Q: The target is a tail assembly chaperone, or possibly one domain of it: MATTRTSKAAAQAEDAAEEAVDEVWLKLQTENHIPPIVIKAPGHDVLTLVEPTKDQIDAWRNAKDVEAGERALFGDQFDLVHEIFDNKPVHIWENFNVMYLKHMFGTTGDDDLKG

The starting binder is a nanobody, numbered sequentially along its chain: DVQLVESGGGLVQAGGSLRLSCAASGFTFDDFDMYWGRQAPGKGREWVSGIDRLTGDTAYASSVKGRFTISRDNAKNTLYLQMNNLKPEDTALYYCVKVPPLLSLDDPDLPGLGYWGQGTQVTVSS

Co-folded model of the target and the binder:
């Protein structure tokens, strides 16, 4: 580092660039934040489903079968999801699917989703 | 690899008919609801018609209801769209779309979440 004449101007320019990058990144992280879904079903561990990453969504769209798609979305919670829901009446699974999709991908009544 | 290959598009006079086909491979076709989407020049993607994997129940956008018929042949891994009484407004690139798990055809306004093929062009002249 040229600690003399580059110190102040270069450091200030570098700090301003870092500040601008940090502000844009923070805005991207916080706008339209989607909190985790938390389900506490009697007799089971707490199910926590976080917002899927872009890679998980891509794998979900490209899934070769239903299990692969669900594993992409639910990650390490996949086994717990099926432990909770597989022995329940099917409408409970259907209600969960609707809730999950509305929570993670839904819009505020304008259903025009452009991915 | 998942592949959706659409065919059957072309140029047709208003009032005419076309039958689109979609050959699916690389996935268990029977496991998924399927639908047709379209995109007209300079416009966004539009959901057109869907068919349920279990019941065979069909749904249609209001603009095509009564004119278009969706069907599927699970033995051939093929999705179809019979388009009758075509109008210039039907001119678009038509896409076969695989519905990922958890989505249902009861939610037809989620067109951006599907896996879209490459499309086949339909052009309707007046």

A: All structures and binding effects discussed here are inferred by computation, not observed in experiments.

Q: Say whether L102K, in the binder's CDR3, raises predicted binding.

A: It doesn't; it lowers it sharply. Binder Leu102 rests against the target's Glu70, Leu73, Phe74, Asn97, Tyr100 and Leu101, a largely hydrophobic helical patch. With lysine, no reliable bound arrangement emerges, probably because burying a charge there is costly. The starting design remains the baseline.

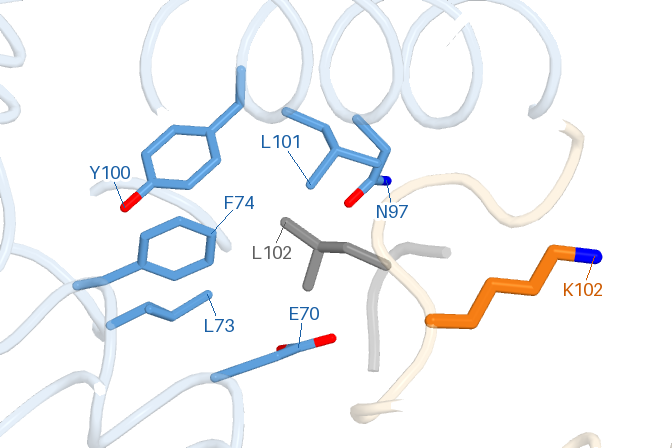
L102K beside target Glu70, Leu73, Phe74, Asn97, Tyr100 and Leu101, with the old side chain gray, the new one orange and target residues blue. Only one of the repeated predictions is pictured each time, with dashes for its possible hydrogen bonds; the discussion ignores those that don't recur across predictions.

Q: If F32G went into CDR1, would the modelled complex be more or less stable?

A: Much less stable. Binder Phe32 lies against the target's loop residues Lys64 and Asp65, and with glycine the binder has no dependable placement. Losing the ring likely removes packing surface and may loosen CDR1. Phe32 stays.

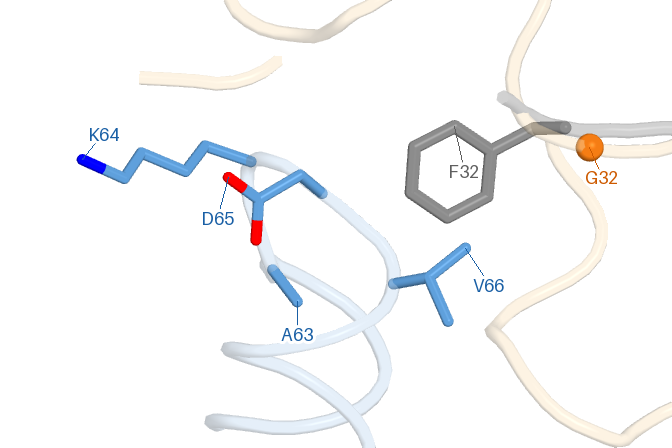
F32G beside target Ala63, Lys64, Asp65 and Val66.

Q: What does L102S do to predicted binding?

A: It weakens binding greatly, and the bound position again becomes uncertain. Serine is uncharged, but presumably too small and polar to replace leucine against target Leu73, Phe74 and their neighbors. The edit is dropped.

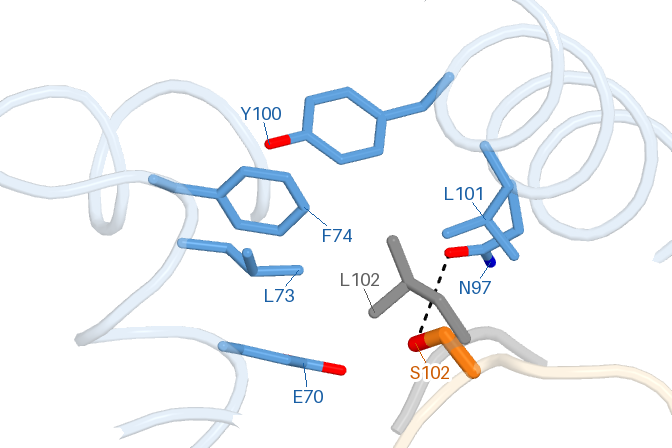
L102S beside target Leu73, Phe74, Tyr100 and Leu101.

Q: Is D31E, in CDR1, expected to be harmful or helpful to the complex?

A: Helpful. Binder Asp31 leans on target Val66, whereas glutamate hydrogen-bonds to that residue's backbone. The charge is the same, so the extra methylene probably supplies the reach for that bond. D31E joins the baseline.

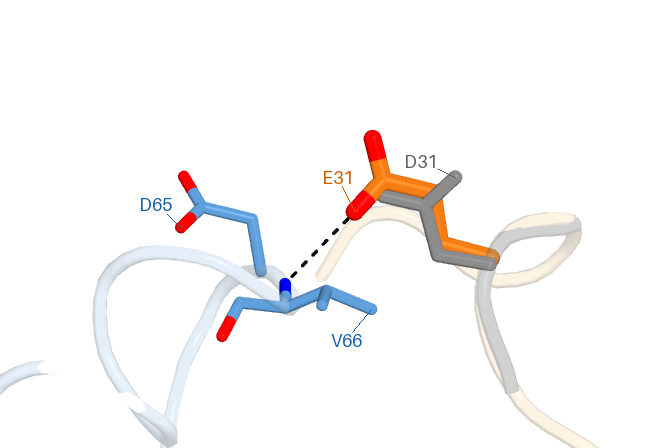
D31E beside target Asp65 and Val66.

Q: Say whether P111I, in CDR3, raises predicted binding.

A: It does, although neither proline nor isoleucine keeps a steady hold on the target. Binder Pro100 even loses its packing on target Arg61, and binder Gly112 its backbone hydrogen bond to that arginine. The contacts don't explain the gain; removing proline's constraint may let the loop settle differently. P111I is carried forward.

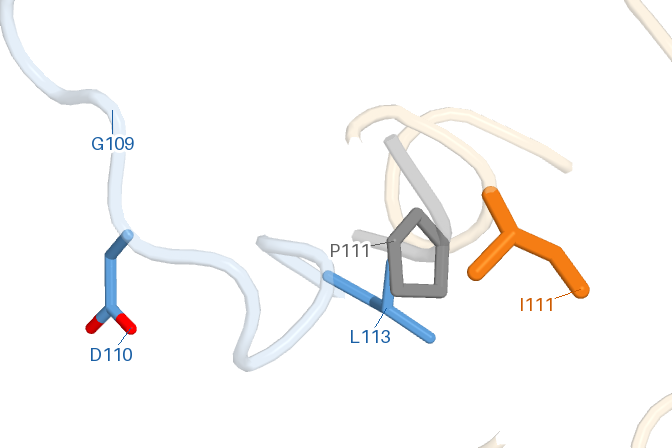
P111I with target Gly109, Asp110 and Leu113.

Q: If Y115A went into CDR3, would the modelled complex be more or less stable?

A: About equally stable. Binder Tyr115 packs against target Arg61 and Asn62, while alanine reaches only Arg61. The ring apparently contributes little, and the baseline is unchanged.

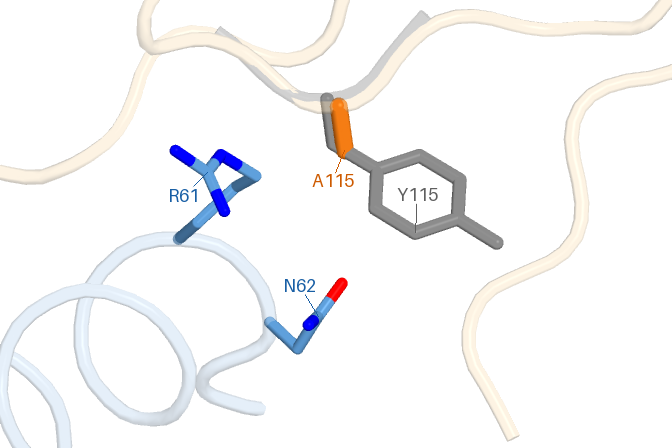
Y115A beside target Arg61 and Asn62.

Q: What does L102F do to predicted binding?

A: It weakens binding greatly. Phenylalanine keeps the baseline leucine's contacts with target Leu73, Phe74, Asn97, Tyr100 and Leu101, and adds Glu70 and Trp93, so lost contacts are not the explanation. The rigid ring may fit poorly. Taken with the lysine and serine rounds, this suggests the site needs both leucine's hydrophobicity and its shape. Leu102 stays.

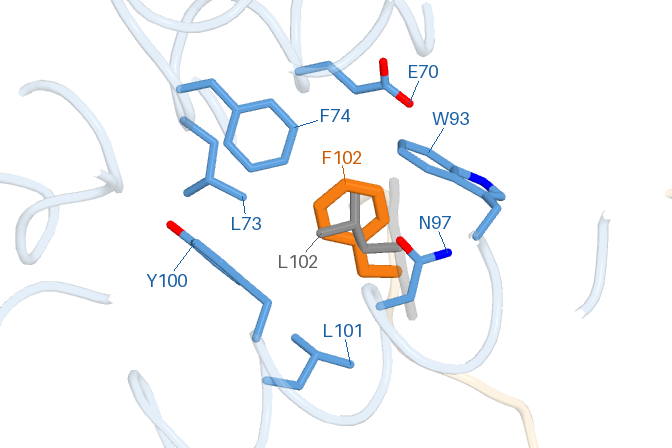
L102F among target Glu70, Leu73, Phe74, Trp93, Asn97, Tyr100 and Leu101.

Q: Is G112F, in CDR3, expected to be harmful or helpful?

A: Neither; it is roughly neutral. Binder Gly112 now only grazes target Arg61, and phenylalanine finds no lasting partner. The bulk seems to be tolerated without being useful, so the baseline keeps glycine.

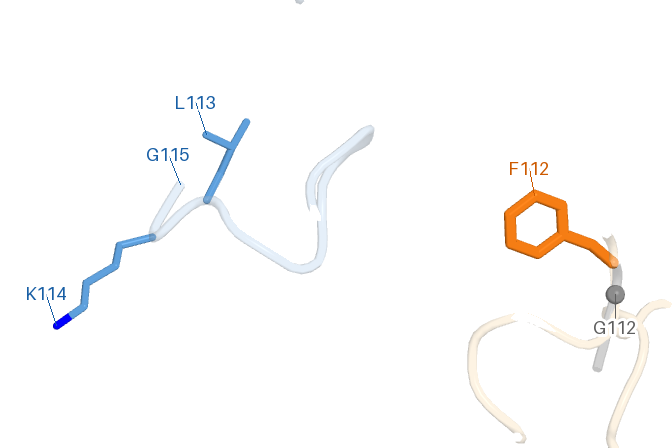
G112F with target Leu113, Lys114 and Gly115.

Q: Say whether Y115K raises predicted binding.

A: It doesn't; binding is flat. Lysine keeps the packing on target Arg61 and trades tyrosine's packing on target Asn62 for a hydrogen bond. Since alanine fares similarly, this binder position appears fairly indifferent to its side chain. Tyr115 remains.

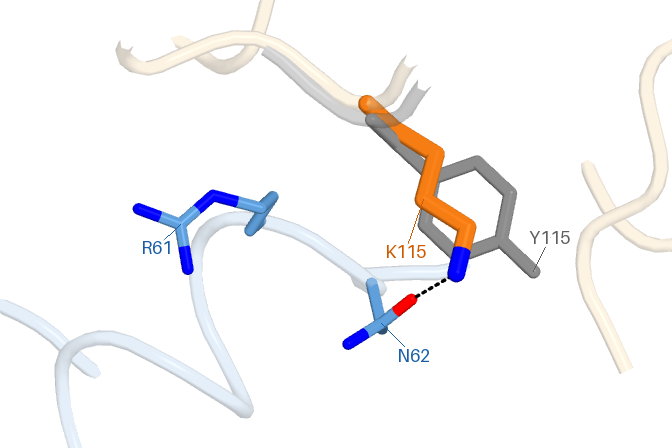
Y115K beside target Arg61 and Asn62.

Q: If G26Y went into CDR1, would the modelled complex be more or less stable?

A: About equally stable. Glycine and tyrosine alike make only glancing contact with target Lys64, so the ring probably adds no useful interface. The edit is not kept.

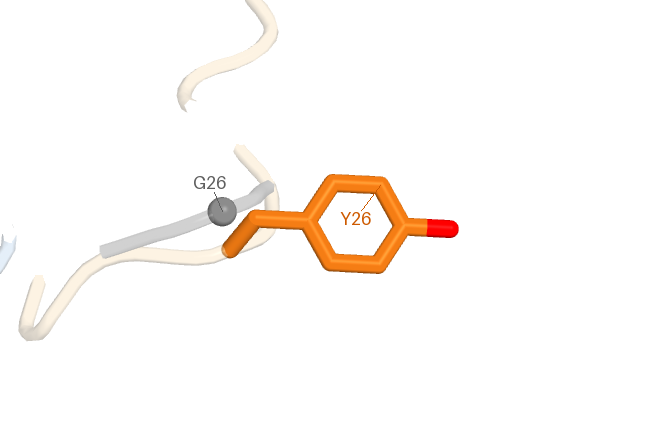
G26Y, with no target residue near enough to be drawn.

Q: What does G112S do to predicted binding?

A: Nothing notable; binding holds steady. Glycine's faint contact with target Arg61 disappears, and serine forms no consistent replacement. With a small polar residue and a large aromatic one both neutral, this side chain seems to matter little. The baseline stands.

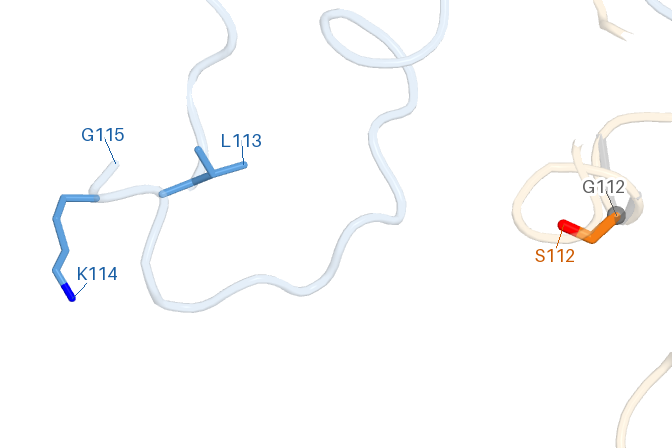
G112S with target Leu113, Lys114 and Gly115.

Q: Is L103M, in CDR3, expected to be harmful or helpful?

A: Helpful. In the baseline, binder Leu103 packs only against target Leu101. Methionine keeps that contact and also reaches target Trp60, which leucine touches in the starting design. Its longer, flexible chain plausibly spans the two hydrophobic residues more easily. L103M enters the baseline.

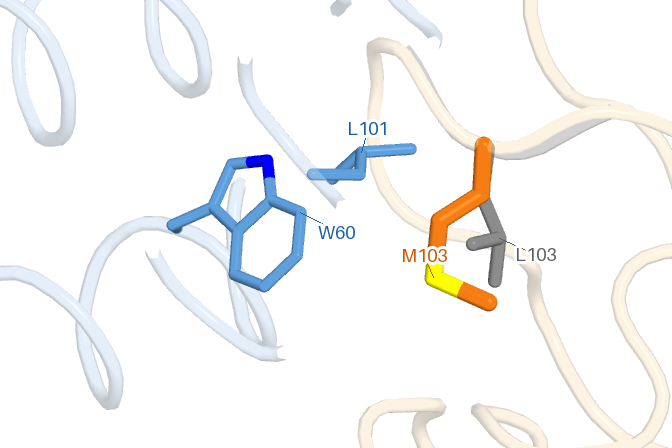
L103M beside target Trp60 and Leu101.

Q: Say whether D107T, in CDR3, raises predicted binding.

A: It does. Aspartate and threonine both just brush target Leu101, but binder Pro100 regains its packing on target Arg61. The benefit may be indirect, through loop shape or the removal of a charge near a hydrophobic surface. D107T is carried forward.

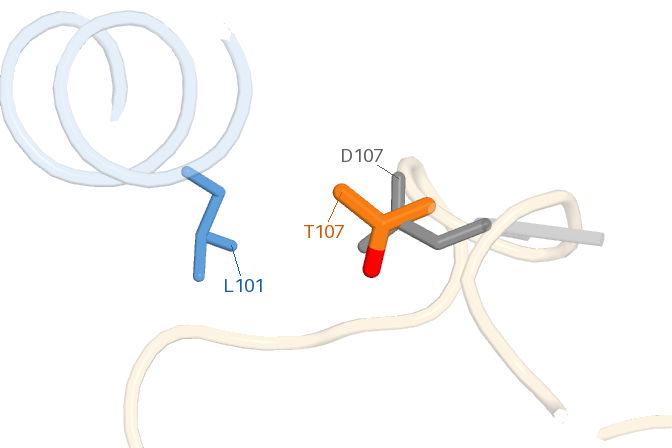
D107T beside target Leu101.

Q: If G114A went into CDR3, would the modelled complex be more or less stable?

A: About equally stable. Either residue scarcely meets target Arg61. Binder Pro100 loses its packing on that arginine again without notable cost, which cautions against crediting that contact alone for the previous round's gain. Gly114 stays.

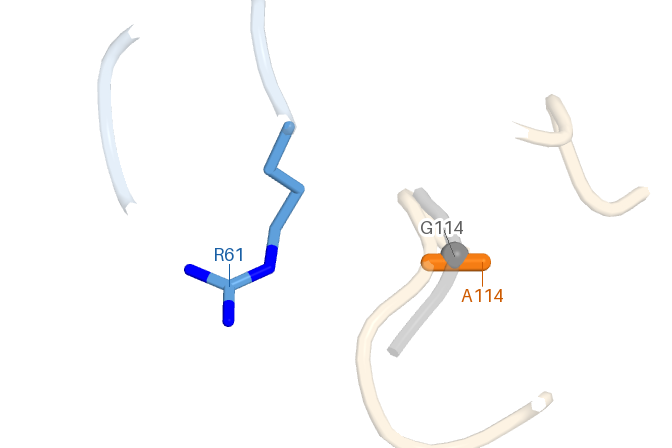
G114A beside target Arg61.

Q: What does P101D, in CDR3, do to predicted binding?

A: Nothing notable. Binder Pro101 packs against target Trp60, Val66 and Gly69, and its backbone hydrogen-bonds to Trp60. Aspartate keeps that bond and the Val66 contact, but exchanges the other packing for contact with target Glu70, bringing like charges together. Meanwhile, binder Glu31 gains packing on Val66. The preserved bond and new packing may offset the drawbacks. The baseline keeps proline.

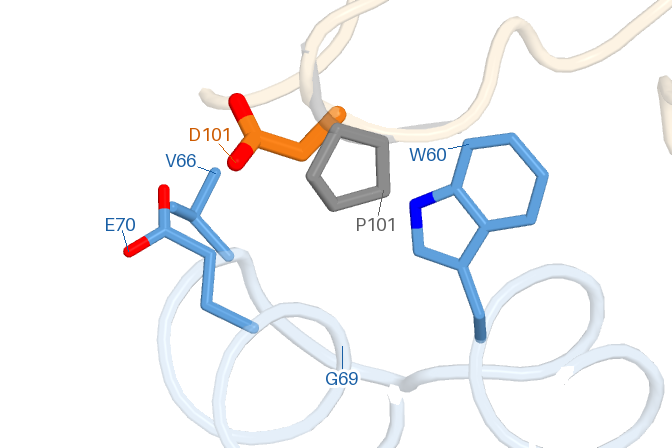
P101D beside target Trp60, Val66, Gly69 and Glu70.

Q: Which design is best overall?

A: The one carrying D31E, L103M, D107T and P111I, which is predicted to bind far better than the start and has a confidently modelled interface.

Its sequence is: DVQLVESGGGLVQAGGSLRLSCAASGFTFDEFDMYWGRQAPGKGREWVSGIDRLTGDTAYASSVKGRFTISRDNAKNTLYLQMNNLKPEDTALYYCVKVPPLMSLDTPDLIGLGYWGQGTQVTVSS

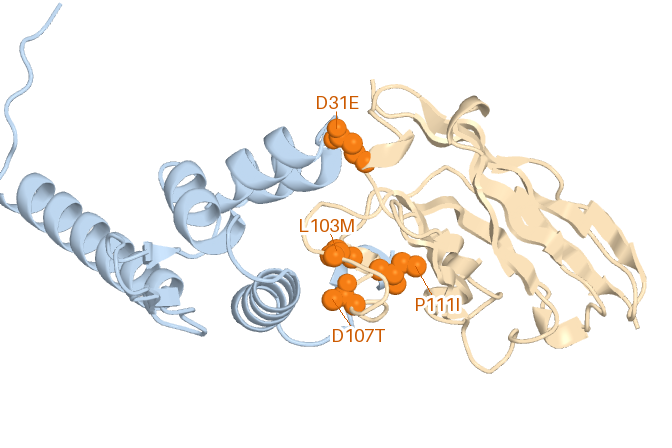
The whole final complex, with the target pale blue, the binder pale orange and side chains that differ from the start as orange spheres.

Q: What does this target want from a binder?

A: The predictions favor aliphatic CDR3 side chains against its hydrophobic helices. Binder Leu102 fits against target Leu73, Phe74, Asn97, Tyr100 and Leu101, while a flexible Met103 bridges target Trp60 and Leu101. Binder Pro100, Pro101 and Leu113 also pack on Trp60, and binder Lys98 hydrogen-bonds to the backbone of target Arg61 and Ala63, though of these only Pro101 is varied here.

In CDR1, the predictions favor keeping Phe32 against target Lys64, Asp65 and Val66, and a glutamate at 31 that reaches Val66's backbone despite lying near the like-charged Asp65. Binder Phe27 and Thr28, both untested, add contacts with target Lys64. Away from close contact, isoleucine is preferred to proline at binder position 111, and threonine to aspartate at 107, for uncertain reasons.

The changes to avoid are a charged, small polar or aromatic replacement for binder Leu102, and stripping away Phe32's side chain. The substitutions tried at binder positions 26, 101, 112, 114 and 115 offer no notable predicted gain.